A site that mixes exposed leucines and aromatic rings with acidic and basic side chains poses a chemical problem: a binder has to cover the greasy surface while leaving each nearby charge either water or a partner. The DUF4468 domain-containing protein from Bacteroidaceae presents such a site on its strands and loops, approached here by a 90-residue helical minibinder. All structures and changes in binding come from computation, not experiment.

Target: MKSLFFISIILLNLYVGNVDAQTLEPYTVDQNKDSLFHKTIGYLHKNQYFIDCVDTTSGFIKAKKYVKNENLLSVILGRRTELSIIIRPVREDESSLSIRIYQTTLEKNLYYHEEGICEDNSLYQAIIRGILDTE

Starting binder: GREALIAALQANIDTAQALKRLARGHDRLQEDAADLAGLSQSMKNDAENDPDVDIEDDMIIVGHVAAFLALHAVKVARFKANGGKPNPDD

Structure prediction before any mutation:
Amino acid sequence: MKSLFFISIILLNLYVGNVDAQTLEPYTVDQNKDSLFHKTIGYLHKNQYFIDCVDTTSGFIKAKKYVKNENLLSVILGRRTELSIIIRPVREDESSLSIRIYQTTLEKNLYYHEEGICEDNSLYQAIIRGILDTE
Amino acid sequence: GREALIAALQANIDTAQALKRLARGHDRLQEDAADLAGLSQSMKNDAENDPDVDIEDDMIIVGHVAAFLALHAVKVARFKANGGKPNPDD
């Protein structure tokens, strides 16, 4: 009984995960790679991300942001959001933008709850729009 | 007030960065210290730039972070005392 329930949950998650494939697919942008790369760096600085890694050759950027938990009675101290960003040229004036969001909950006892890859499409779209509007 | 909050946040950042340096060779202790520094830096940026920051609530959070930094300092001290080897109990 519990095994069939877990199998059903896994199958549903795989099916629903295919619906969320759009959040993991590249977003096409009408800008050259260098322009989009600079916009992305600017967006990250403006939005208080700490940039961990920048590789201009591969177009890879890794950054993280920390937000405190407002509930003082919670065991949760804050949240760490990690962005993995890949920018690749498609054409002279067109680039591919791929974003992956990882979230981790920081607890007051220094215990971590990794929430995994964020599947909230609205968060991906907000970051993409924020990058494109930066300048 | 706000100046006191900013100073307390800076003290936590400095402490976390010092513990990160002392934990060189221990990836987990370095990551934990870096996270406490990063969270404290984010709070300091808000205190400096956001007029709507709740100073009293953020001072309480600063106190919580300071307490965890003290516990972290114990783990780092054990690491150093153990010849730069991880303590299995930590």

Each variant is built from and compared with the template, the best design so far. Mutations are always in the binder, and the residues they contact belong to the target.

The first variant, A34E, replaces a helix 2 alanine that only grazes the target's Tyr66. Predicted binding is improved, and this becomes the template. Glu34 forms a salt bridge with Lys64, which likely outweighs both the nearby negative charge of the target's Asp52 and the loss of hydrogen bonds to its Tyr112.

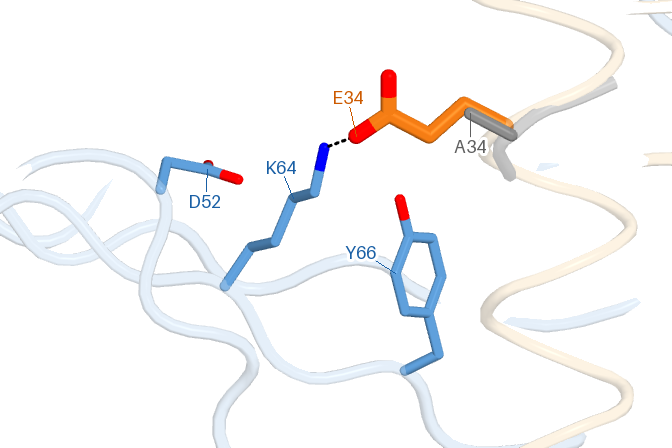
A34E, with the old side chain gray, the new one orange, and target residues Asp52, Lys64 and Tyr66 blue. Here and below, any dashes link polar atoms that lie close in one sampled model; the text goes by what most predictions agree on, which may be fewer bonds.

E31D+E34D+D35N alters three acids on helix 2. Glu31 pairs with the target's Arg80 and Glu34 with Lys64, while Asp35 pairs with Arg80, hydrogen-bonds to Tyr66 and touches Leu106. The modelled interaction gets much weaker, and no reliable pose emerges. Shortening two acids and neutralizing the third may disrupt the salt bridges, though no single mutation can be blamed.

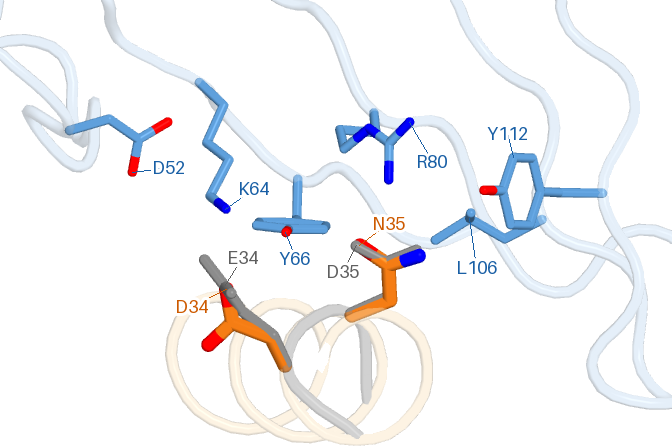
D35N and E34D laid onto the template's pose, near target Lys64, Tyr66 and Arg80.

In L36P, proline replaces a helix 2 leucine that rests against the target's Leu110. Predicted affinity is far lower, and the binder cannot be placed with confidence. Proline lacks the backbone NH needed within a helix, so it probably distorts this stretch of the binding face.

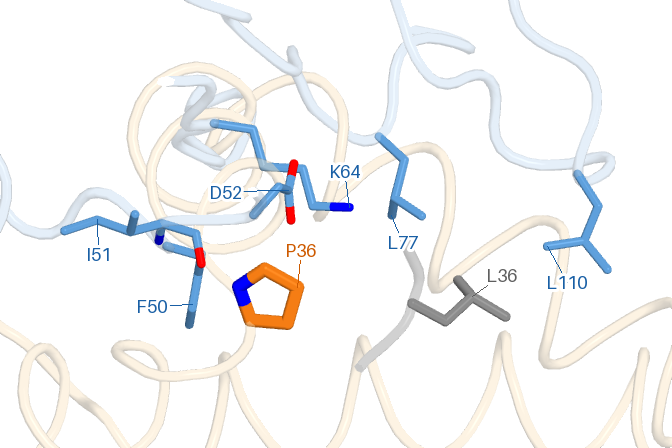
L36P laid onto the template's pose, with target residues including Leu77 and Leu110.

M43Q changes the helix 2 methionine lying against the target's Lys68. The variant badly underperforms in silico, leaving its binding geometry uncertain. Methionine can cover the hydrocarbon stem of a lysine, and a polar amide of similar length may be a poor substitute.

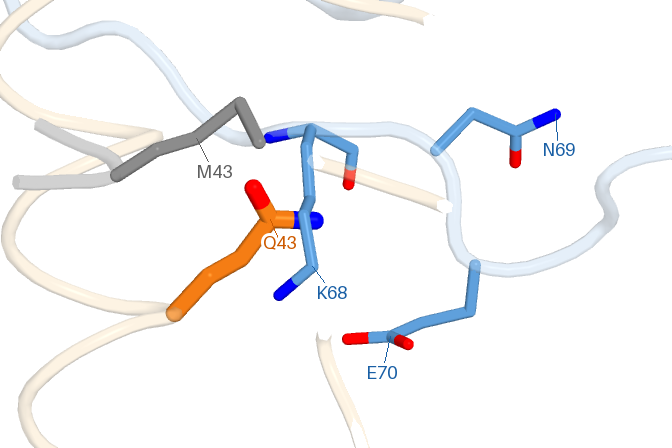
M43Q laid onto the template's pose, beside target Lys68, Asn69 and Glu70.

D32I removes a helix 2 aspartate that now only brushes the target's Leu110. The modelled interaction gets stronger, and the mutation is carried forward. Ile32 makes no consistent contact in this model, so the contacts do not explain the gain.

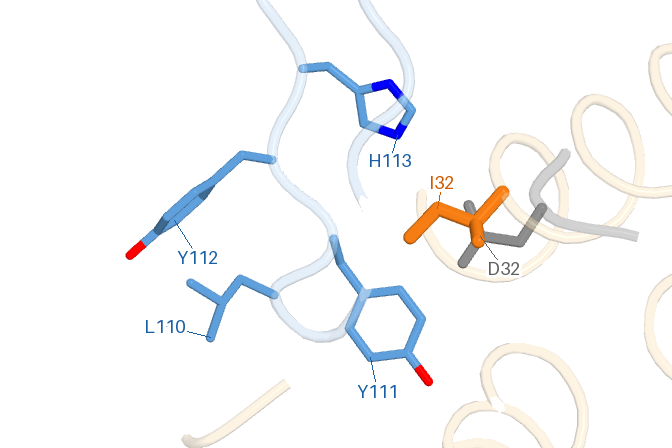
D32I, with target Leu110, Tyr111, Tyr112 and His113.

I32R+E34D+D57K replaces that isoleucine, the glutamate paired with the target's Lys64, and a helix 3 aspartate resting on its Leu72. Predicted binding is essentially unchanged, and the template stays. Arg32 hydrogen-bonds to the Leu110 backbone and lies against Leu110 and Tyr112, Asp34 keeps the Lys64 bridge, and Lys57 pairs with Glu70. The binder's His64 loses contact with Lys108, so gains and losses may cancel.

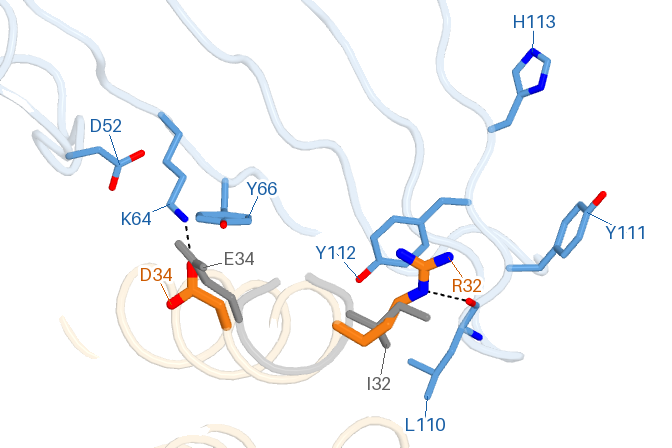
E34D and I32R, with target residues including Lys64, Leu110 and Tyr112.

D57K alone reverses the charge of the residue touching the target's Leu72. Predicted affinity stays about level, and the variant is set aside. Lys57 retains that contact and again pairs with Glu70, but the salt bridge may only repay the cost of taking both charges partly out of water.

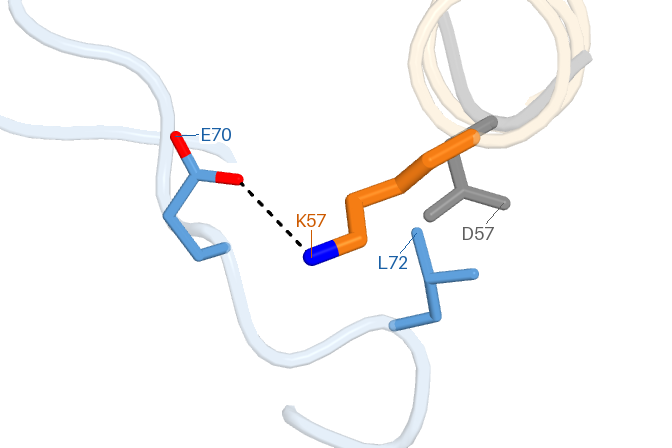
D57K beside target Glu70 and Leu72.

R28F+L39D+H64D spans helices 2 and 3. Arg28 has no stable partner, Leu39 nestles among the target's Tyr66, Lys68 and Leu77, and His64 leans on Lys108. Predicted binding is sharply reduced, with no dependable pose. Burying a carboxylate in place of Leu39 is a plausible cause, although the other mutations may contribute.

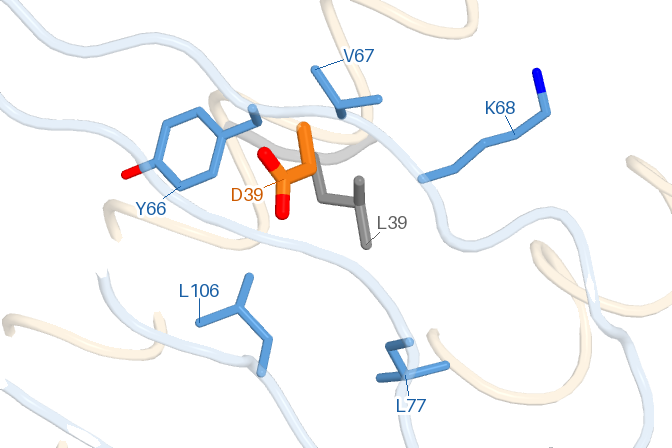
L39D laid onto the template's pose, among target Tyr66, Val67, Lys68, Leu77 and Leu106.

F68A removes a helix 3 ring that contacts the target's Leu77 and Lys108. This variant outperforms the template in silico and replaces it. Ala68 scarcely reaches the target, but the binder's Leu71 now settles against Asn109 and Leu110. The bulky ring may have been holding this part of the helix away from the surface.

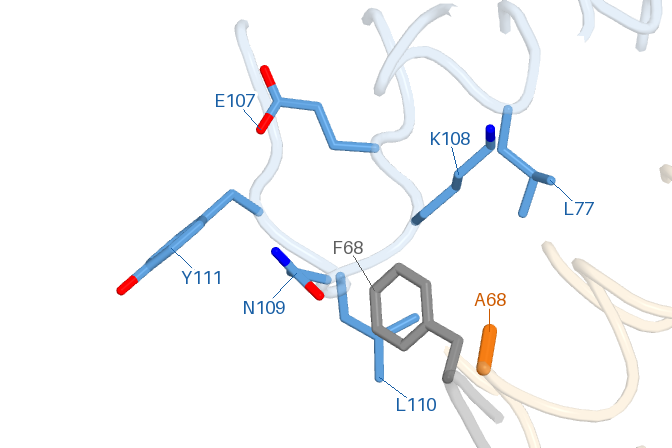
F68A, with target residues including Leu77, Lys108, Asn109 and Leu110.

G38S adds a side chain where a helix 2 glycine skims the target's Phe50 and Tyr66. Predicted affinity is lower, so glycine stays. Ser38 touches both rings, but the binder's Glu34 loses its bridge to Lys64 and Asp35 its contact with Tyr112. Even a small side chain seems to act as a wedge here.

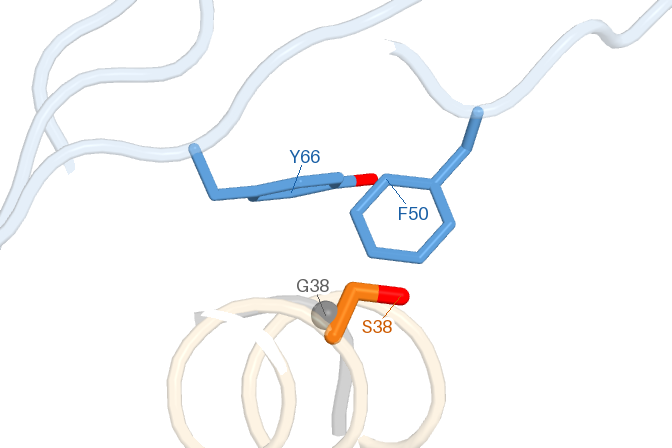
G38S beside target Phe50 and Tyr66.

L71A trims the helix 3 leucine that meets the target's Asn109 and Leu110. The modelled interaction is about as strong as before, and leucine is retained. Ala71 makes no lasting contact, while the binder's Ala68 moves against Leu110, perhaps compensating.

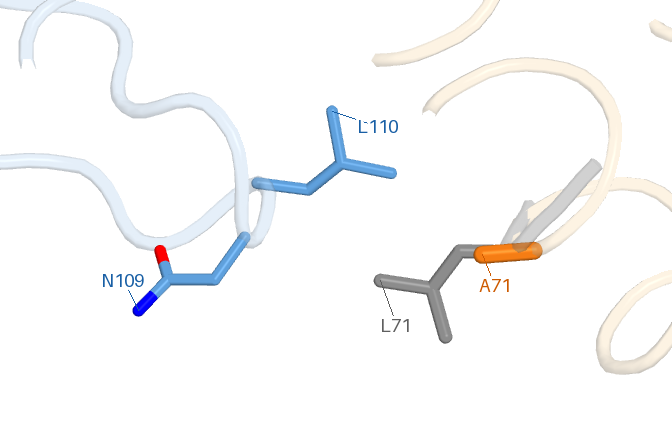
L71A beside target Asn109 and Leu110.

D57K+I61V+H72L changes three helix 3 residues. Asp57 touches the target's Leu72, Ile61 its Lys68 and Leu72, and the binder's His72 its Leu110. Predicted binding is improved, and all three mutations enter the template. Lys57 adds a salt bridge and a backbone hydrogen bond with Glu70, Val61 keeps only the Lys68 contact, and the new leucine hardly reaches Leu110. Elsewhere, the binder's Asp46 gains a hydrogen bond to Gln48 and its Lys75 meets Leu110, while some helix 2 contacts lapse. Since D57K alone is neutral in an earlier template, the gain may depend on its companions or the changed background.

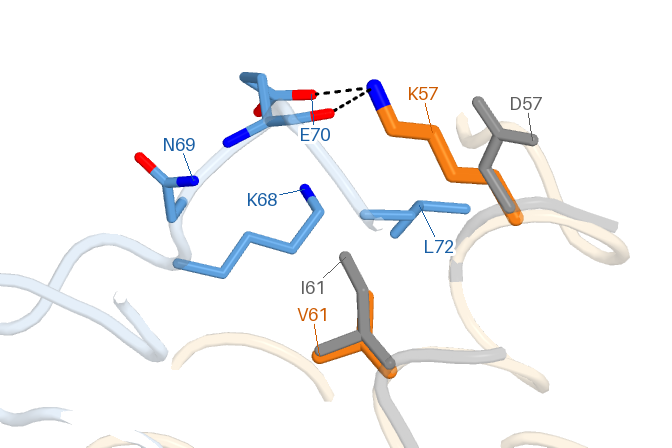
D57K and I61V, with target Lys68, Asn69, Glu70 and Leu72.

V53I+V65I+L71K alters a loop valine with no regular target contact, a helix 3 valine on the target's Leu77, and the leucine on its Leu110. Predicted affinity barely moves, and the template stands. Ile53 remains uninvolved, Ile65 still meets Leu77, and Lys71 touches Leu110 while hydrogen-bonding to the Lys108 backbone. Lost packing between the binder's Asp58 and the target's Lys68 may offset that bond.

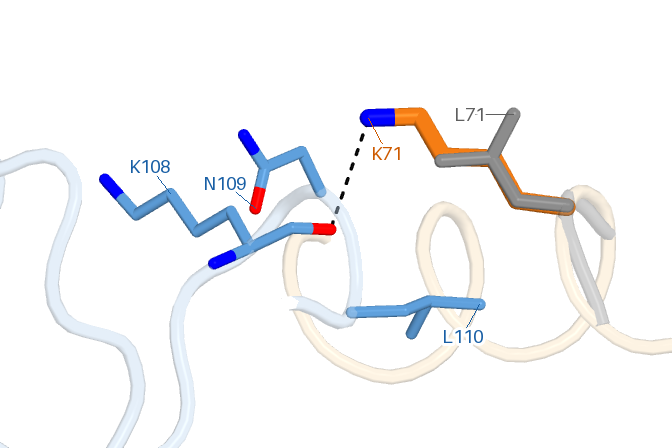
L71K beside target Lys108, Asn109 and Leu110.

L71V puts a shorter, branched side chain in place of the leucine touching the target's Leu110. The variant roughly matches the template in silico and is not adopted. Val71 preserves the contact, and the earlier tolerance of alanine also suggests an undemanding position.

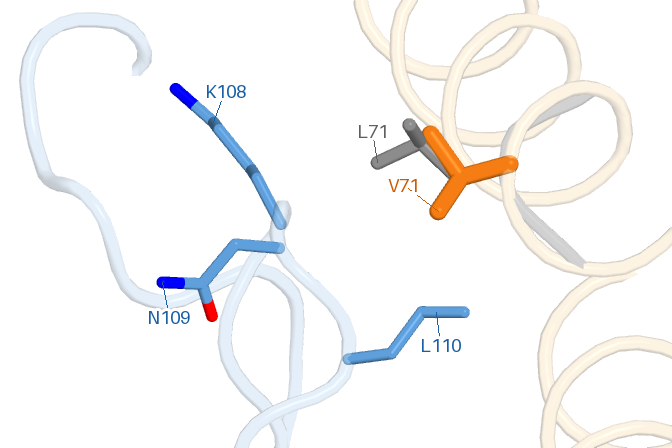
L71V beside target Lys108, Asn109 and Leu110.

D46N neutralizes the helix 2 aspartate that hydrogen-bonds to the target's Gln48. Predicted binding is effectively unchanged, so aspartate remains. Asn46 makes only glancing contact with Gln48, implying that the bond contributes little.

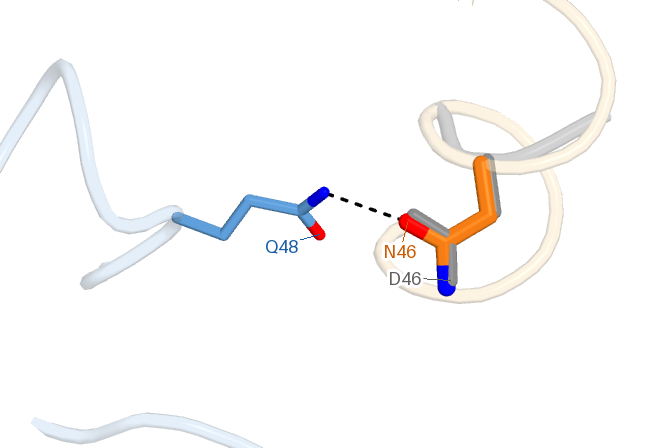
D46N beside target Gln48.

E34D shortens the acid that pairs with the target's Lys64 and lies near its Asp52. The modelled interaction holds about steady, and glutamate is kept. Asp34 only brushes Lys64 and Tyr66, so relief from the Asp52 repulsion may balance the lost bridge.

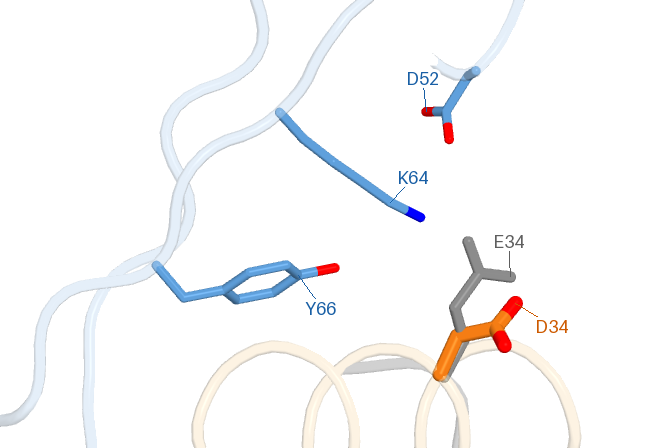
E34D, with target Asp52, Lys64 and Tyr66.

The best design overall carries D32I+A34E+D57K+I61V+F68A+H72L. Its predicted binding is greatly improved over the start, and its interface is modelled with confidence.

Final binder: GREALIAALQANIDTAQALKRLARGHDRLQEIAEDLAGLSQSMKNDAENDPDVDIEKDMIVVGHVAAALALLAVKVARFKANGGKPNPDD

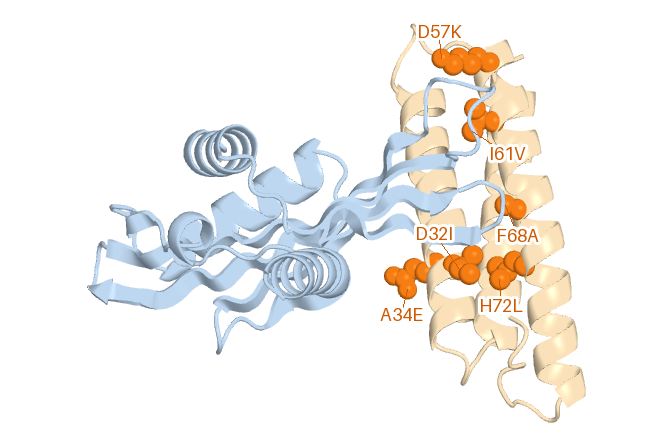
The final complex, with the target pale blue, the binder pale orange, and side chains that differ from the start as orange spheres.

The predictions favor a binder with a nonpolar center on helix 2: Leu39 against the target's Tyr66, Val67, Lys68 and Leu77, and Met43 along Lys68. Beside this they favor acids, with binder Glu31 and Asp35 facing the target's Arg80 and either glutamate or aspartate at position 34 near its Lys64. The evidence for positions 31, 35 and 39 comes from contacts and combined mutations only. Isoleucine is preferred to aspartate at binder position 32, and in the final model it lies on the target's Leu110 and Tyr112.

Small residues are favored where the binder appears to need room, with glycine over serine at 38 and alanine over phenylalanine at 68. On helix 3, the binder's Lys57, Val61 and Leu72 are favored as a set. Binder positions 46 and 71 tolerate the substitutions tried, and an added salt bridge or hydrogen bond does not by itself ensure higher predicted affinity. The models argue against proline within helix 2, a polar amide at 43, added bulk at 38, weakening the three acids together and, probably, a negative charge at 39.